# A helical minibinder against a cyanobacterial ASCH domain

The starting design is a 65-residue minibinder that lays two helices across strands and loops of an ASCH domain-containing protein from Cyanophyceae. All structures and binding effects here are computed, and none is measured.

Target sequence: MVASNFKKQFAPLIESGQKQQTIRAPRKNRHAIAGETIQIYTGMRTKACTKLIAPDPLCVASLKIKIDGSEVSIEGVFLNELERQRLAIADGFDSYDKLASFFEPRMPFEGVLIAWGEWGPYWTAF

Starting design: MKNKKSKKEKLERFLKIFEKEYANFKKGLKKRGLDGFSSKYAKKILKYFEKLLEELYEKIKKEEQ

Predicted complex (target, then binder):
Amino acid sequence: MVASNFKKQFAPLIESGQKQQTIRAPRKNRHAIAGETIQIYTGMRTKACTKLIAPDPLCVASLKIKIDGSEVSIEGVFLNELERQRLAIADGFDSYDKLASFFEPRMPFEGVLIAWGEWGPYWTAF
Amino acid sequence: MKNKKSKKEKLERFLKIFEKEYANFKKGLKKRGLDGFSSKYAKKILKYFEKLLEELYEKIKKEEQ
Repeated sequence: MVASNFKKQFAPLIESGQKQQTIRAPRKNRHAIAGETIQIYTGMRTKACTKLIAPDPLCVASLKIKIDGSEVSIEGVFLNELERQRLAIADGFDSYDKLASFFEPRMPFEGVLIAWGEWGPYWTAF
Repeated sequence: MKNKKSKKEKLERFLKIFEKEYANFKKGLKKRGLDGFSSKYAKKILKYFEKLLEELYEKIKKEEQ
């Protein structure tokens, strides 16, 4: 069971089901994998801590992601421009430019895309 | 360049990735005893996964034509 904290700006998107994924840096303890539950909060480690989804959703995907400028890959598969835009919107940003700006101080970024619920890879533009 | 071949290879790589996630998901449900329950939630997610895989199969098939 893995707890994940989210900035308050994402809370409405998570509660509505519009945001069903997050991109996280690696950590000492592994992130959730498919079939495990995820505890989803805003305001963790504060008195305002609130669980955003109950019951705890099931993780459906845990995928390696790399972000470096205009390059994004999922498990080594590169995303085209449309796929990058869709990924950003699914992650709660207005555009890929906004997502890239968010990650810019940490580029080249390597981490994990963690998804839950009735998630789809909205970024596949086949 | 061969866009059709490159597109098919990309789809096949995604298919392999999501087949692995589907197998892991089912294994995780079994570990938690959810595969033996009439869980509306787990059943719904399994169906969603199956739709994803079928869509990928269909797209790969189109690229072969």

Along binder helix 1, K10 forms a salt bridge with target E83, F14 and F18 meet a hydrophobic patch around target W123, and F25 rests by target A34, G35 and L58. Helix 2 runs from target L58 and V60, past E118 and W119, to F126.

Each variant edits the parent sequence, meaning the best binder so far, and is compared with it.

## The surface around target W119 and L58

The first variant is E21->Y + Y48->K + L56->M. Binder E21 hydrogen-bonds to the target's S62 backbone, Y48 lies against target E118 and W119, and L56 touches target F126. Set against the parent sequence, its predicted binding is far inferior. Y21 reaches target W119 and W123 but gives up the hydrogen bond, K48 keeps only target E118, and M56 has no lasting contact. Added aromatic contact apparently cannot repay these losses.

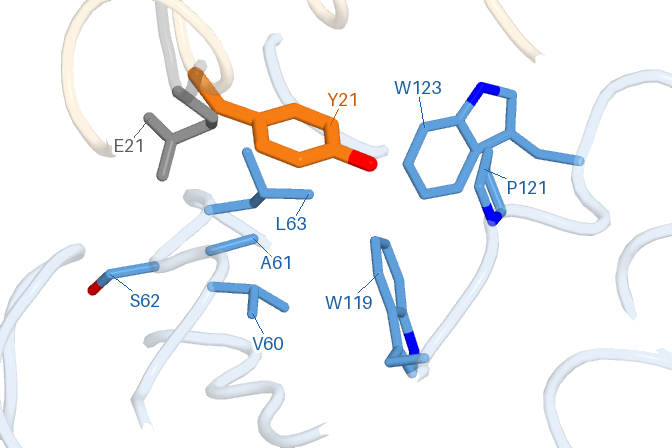
Binder E21->Y near target S62, L63 and W119, with the old side chain gray, the new one orange and target residues blue. Only one of the repeated predictions is pictured each time, with dashes for its possible hydrogen bonds; the text goes by what most predictions agree on, which may be fewer bonds.

In R13->Y + R32->N + Y48->K, the original arginines bond to the target backbone at G76 and G35 respectively, and Y48 touches target E118 and W119. These edits are expected to weaken binding. Y13 loses its hydrogen bond, N32 keeps its own, and K48 again leaves target W119. A flexible, charged lysine may be a poor substitute for a ring beside tryptophan.

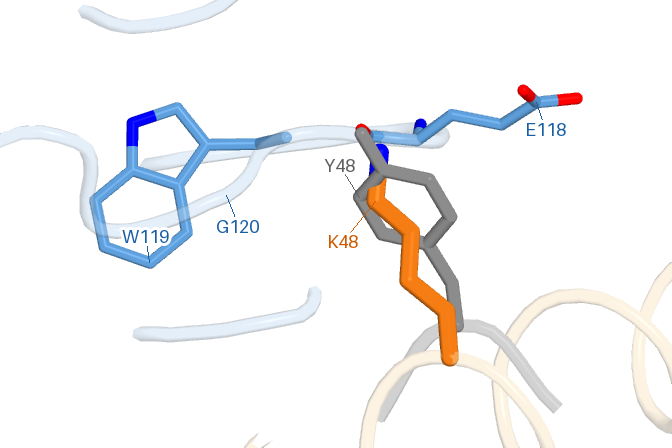
Binder Y48->K beside target E118, W119 and G120.

Next is K20->G + Y41->E + F49->Y. Binder K20 has no regular partner, Y41 touches target P57 and bonds to the L58 backbone, and F49 rests on target V60. The computed verdict is beneficial, and this becomes the parent sequence. G20 stays out of contact, E41 preserves the bond to target L58, and Y49 adds one to the target's V60 backbone. Binder I45 also shifts onto target L58 and V60. Tyrosine's hydroxyl plausibly helps by anchoring a ring that is already packed, though the edits cannot be credited separately.

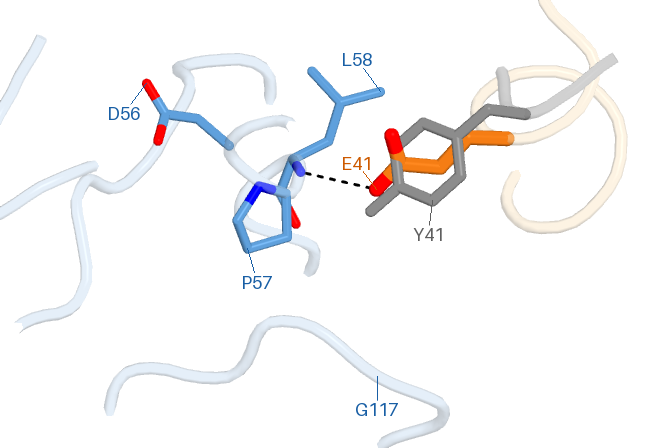
Binder Y41->E beside target D56, P57 and L58.

E21->Q + Y48->F + Y49->F changes residues that bond to the target backbone at S62, W119 and V60 respectively. Following these edits, the binder is predicted to bind about as strongly as before, so the parent sequence stays. Q21 keeps its bond, while the phenylalanines retain packing without theirs. Either the hydroxyls matter little or opposing effects cancel.

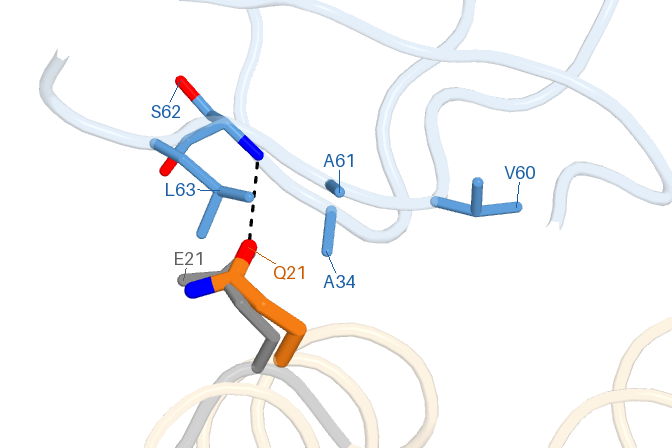
Binder E21->Q beside target A61, S62 and L63.

## The target's A34 to T37 loop and V60 strand

Before R13->K + R32->E + I45->E, binder R13 bonds to target G76, R32 lies against target E36, and I45 covers target L58 and V60. In the prediction, binding probably persists unchanged, and the edits are not kept. K13 loses the backbone bond, E32 sits near the like-charged target E36, and E45 touches target V60 and G117. Binder E41 also loses its bond to target L58. The contacts do not explain why all this is tolerated.

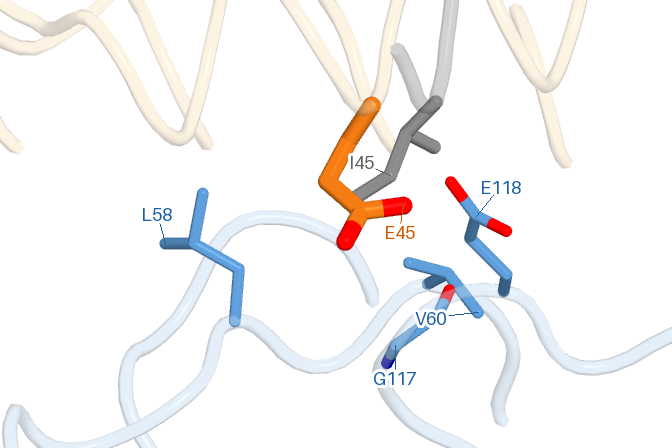
Binder I45->E among target L58, V60 and G117.

K2->P + G28->T + Y48->F starts from a K2 with no steady contact, a G28 that grazes target A34 and G35, and a Y48 bonded to the target's W119 backbone. Compared with the parent sequence, modelled binding is superior, and these edits are carried forward. P2 stays off the target. T28 bonds to the target's A34 backbone and packs along A34 to E36, while F48 nestles among target V60, W119, G120 and P121. Binder R32 gains a bond to target T37. Threonine seems to fill space that glycine leaves empty, and phenylalanine suits a largely nonpolar site, but neither effect is isolated.

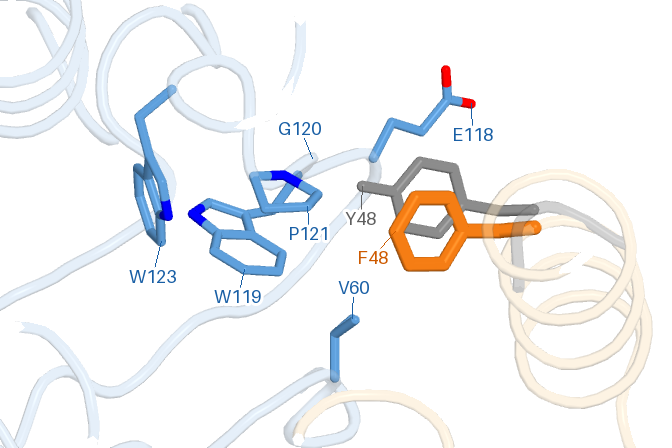
Binder Y48->F among target V60, W119, G120 and P121.

E41->F + K44->H + I45->K alters a cluster on helix 2. Binder E41 bonds to the target's L58 backbone, K44 forms a salt bridge with target E118, and I45 lies on target L58 and V60. The combination is expected to weaken binding greatly. F41 touches target L58 without bonding, H44 offers target E118 a hydrogen bond in place of the salt bridge, and K45 leaves target L58 and bonds to the G117 backbone. Binder F48 also loses packing, suggesting that the helix sits less snugly.

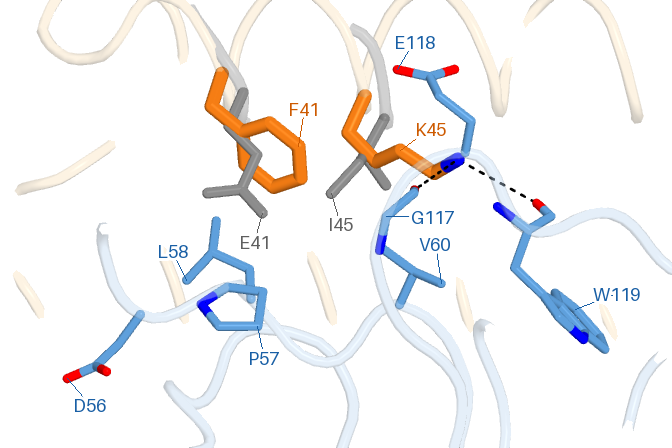
Binder I45->K + E41->F near target L58, V60 and G117.

In R13->Y + L29->S + Y49->V, the outgoing R13 bonds to target G76, L29 brushes target G35 and L58, and Y49 both packs against and bonds to target V60. The predicted verdict is strongly detrimental. The binder cannot be placed reliably, so there are no new contacts to read. One possibility is that valine is too short to stand in for the ring at 49.

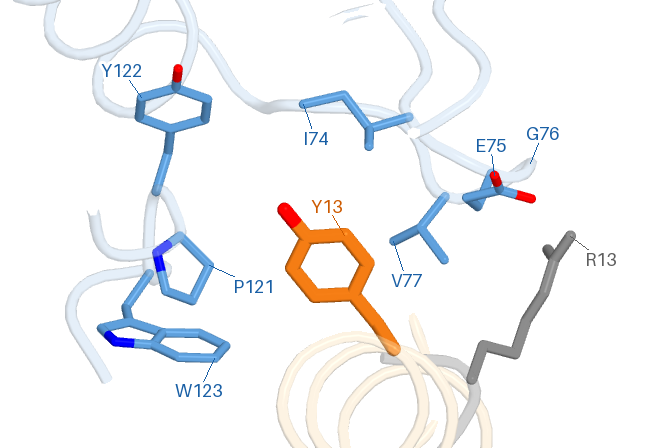
Binder R13->Y near target E75, G76 and V77.

F25->Y + E41->K + A42->G surrounds target L58, which binder F25 packs against, E41 bonds to and A42 skims. Following these edits, the binder is predicted to bind much more weakly. Y25 keeps the old ring's partners, but K41 only grazes target P55 and D56, and G42 makes no stable contact. Losing the anchor at 41 is a likely cause, and glycine may also loosen the helix.

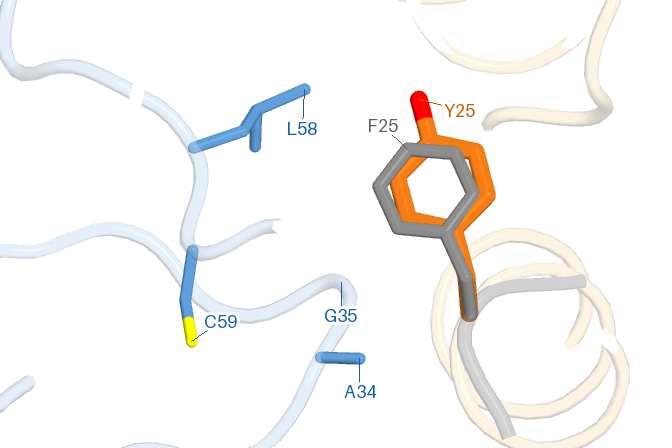
Binder F25->Y beside target A34, G35 and L58.

## The target's L63 strand and W123 patch

F18->D + R32->N + S39->Y replaces a ring lying on target L63, W119 and P121, an arginine bonded to target G35 and T37, and a serine at the edge of target L58. Predicted binding deteriorates sharply. No dependable arrangement of the complex emerges, but aspartate at 18 is a reasonable suspect, since burying a charge against hydrophobic side chains is costly.

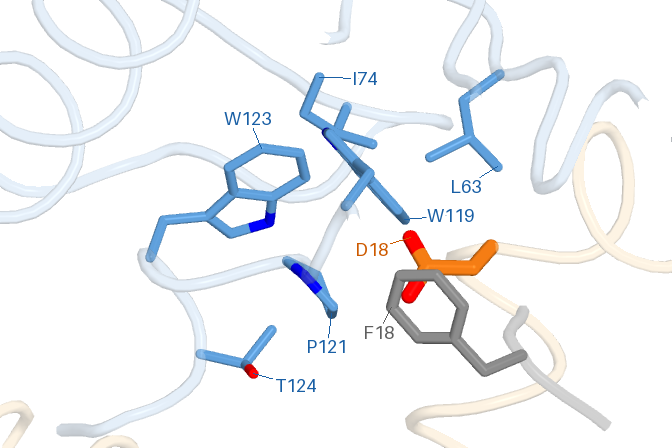
Binder F18->D, laid onto the parent sequence's pose, near target L63, W119 and P121.

Before E21->D + F25->L + R32->Q, binder E21 bonds to target S62, F25 covers target A34, G35 and L58, and R32 bonds to target G35 and T37. Against the parent sequence, computed binding is far inferior. D21 touches only target A34, L25 makes glancing contacts, and Q32 disengages. Binder T28 also loses its bond to target A34. Each replacement is smaller, so inadequate reach is a plausible shared explanation.

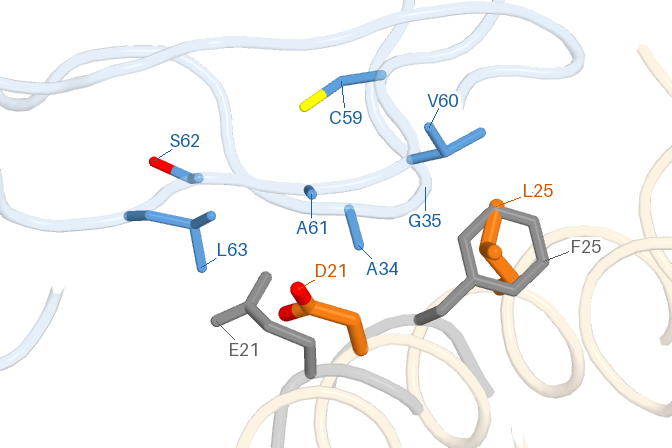
Binder E21->D + F25->L near target A34, G35, S62 and L63.

In F14->A + A42->M + Y49->F, the original F14 lies against target V77, W123 and T124, A42 skims target L58, and Y49 bonds to target V60. The edits are expected to weaken binding. A14 retains only target W123, M42 finds no steady partner, and F49 packs without the bond. Because Y49->F also appears in a neutral variant, the missing ring at 14 is the likelier cause.

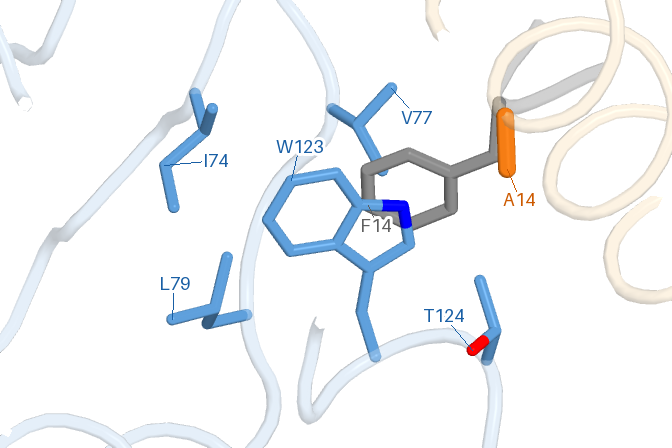
Binder F14->A beside target V77, W123 and T124.

L11->K + E21->P + I45->F changes a leucine now out of contact, the glutamate bonded to target S62, and the isoleucine on target L58 and V60. The modelled verdict is severely detrimental. Without a trustworthy placement, contacts offer no explanation. Proline, which lacks a backbone NH, may disrupt helix 1, and phenylalanine may crowd position 45.

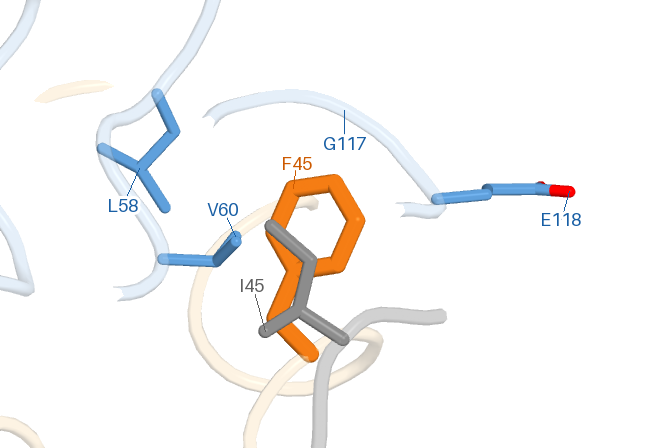
Binder I45->F near target L58, V60 and G117.

In E19->Q + G20->K + E21->Q, only E21 starts in steady contact, with target S62 and L63. After these edits, predicted binding is about as strong as before, and the parent sequence stands. Q21 preserves the backbone bond and also touches target A61, while Q19 and K20 remain free. Glutamine matches glutamate in length, suggesting that reach and hydrogen bonding matter more here than charge.

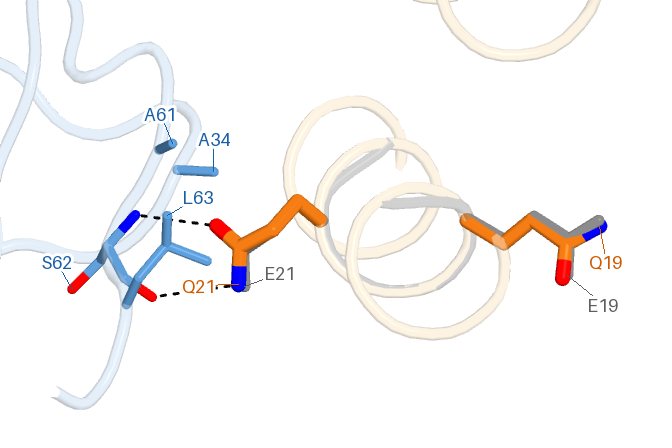
Binder E21->Q + E19->Q with target A61, S62 and L63.

F14->W + E41->L + I45->K replaces the ring on target V77, W123 and T124, the glutamate bonded to target L58, and the isoleucine on target L58 and V60. Binding probably deteriorates greatly, according to the prediction. W14 gains target I74 and F126 but leaves T124, L41 loses the backbone bond, and K45 again bonds to target G117. The helix 2 changes echo E41->F + K44->H + I45->K, so the tryptophan need not be at fault.

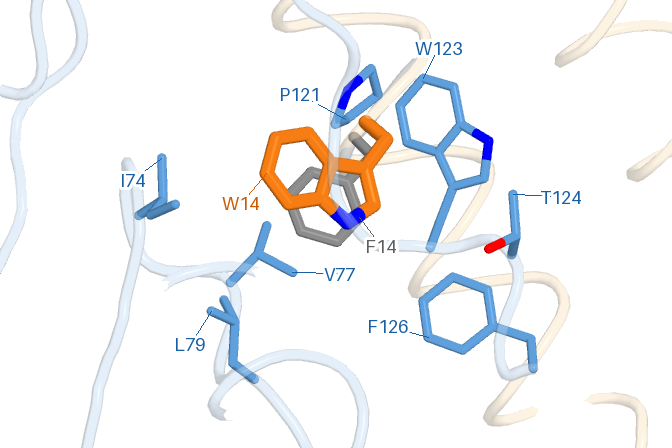
Binder F14->W among target I74, V77, W123 and F126.

## Around target A34 and S62

Before T28->R + I45->Y + F48->R, binder T28 bonds to target A34, I45 covers target L58 and V60, and F48 sits between target V60 and the W119 to P121 loop. Set beside the parent sequence, this variant has far inferior predicted binding. R28 touches target I33 and G35 without the bond, Y45 adds target G117, and R48 merely brushes target E118 and W119. Binder E41 loses its hold on target P57 and L58. Long, charged side chains probably fit poorly at 28 and 48, and the bulkier Y45 may displace E41.

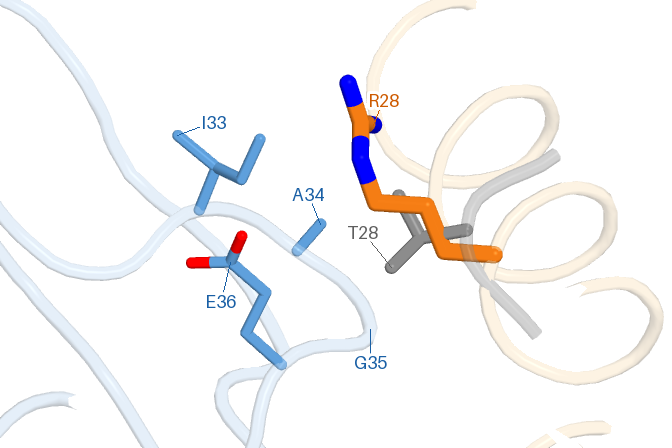
Binder T28->R beside target I33, A34, G35 and E36.

E21->Q + D35->T + Y57->R changes the glutamate on target S62 and L63, along with two binder residues that lack regular target contact. It is expected to leave binding essentially as is, and is not adopted. Q21 keeps the same partners, while T35 and R57 stay clear, again suggesting that position 21 needs no charge.

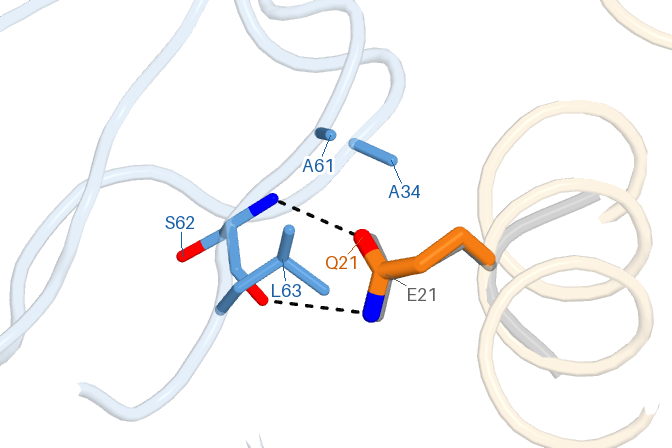
Binder E21->Q near target A34, S62 and L63.

## The whole interface

The best design carries K2->P + K20->G + G28->T + Y41->E + Y48->F + F49->Y. It is predicted to bind better than the starting design, and its interface is modelled with confidence.

Final design: MPNKKSKKEKLERFLKIFEGEYANFKKTLKKRGLDGFSSKEAKKILKFYEKLLEELYEKIKKEEQ

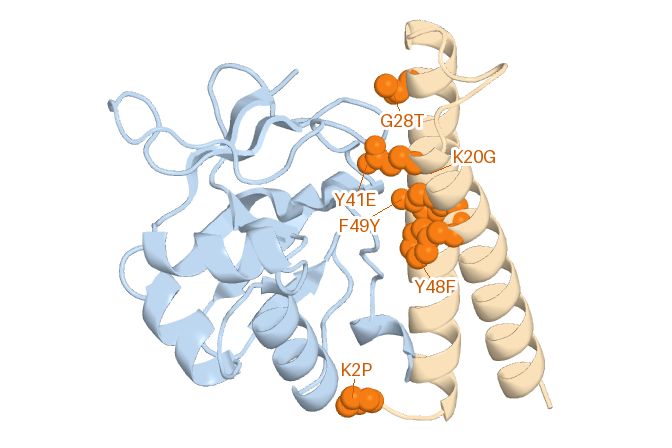
The final complex, with the target pale blue, the binder pale orange and side chains that differ from the start as orange spheres.

Because the edits come in groups, preferences at single positions remain inferences. The predictions favor a hydrophobic binder face: F14 and F18 on the patch formed by target L63, V77, W119 and W123, F25 by target A34 and L58, and F48 against target V60 and P121. Isoleucine suits binder position 45, although glutamate is tolerated in one combination.

Around that face, they favor polar groups that reach the target's backbone: glutamate or glutamine at 21 for target S62, threonine at 28 for target A34, glutamate at 41 for target L58, and tyrosine at 49 for target V60, though its hydroxyl may be dispensable. Binder K10 and K44 supply salt bridges to target E83 and E118.

The predictions disfavor combinations that shrink the aromatic side chains, put a charge at 18 or a positive charge at 28, 45 or 48, place aspartate, tyrosine or proline at 21, or give position 41 a nonpolar side chain or a lysine.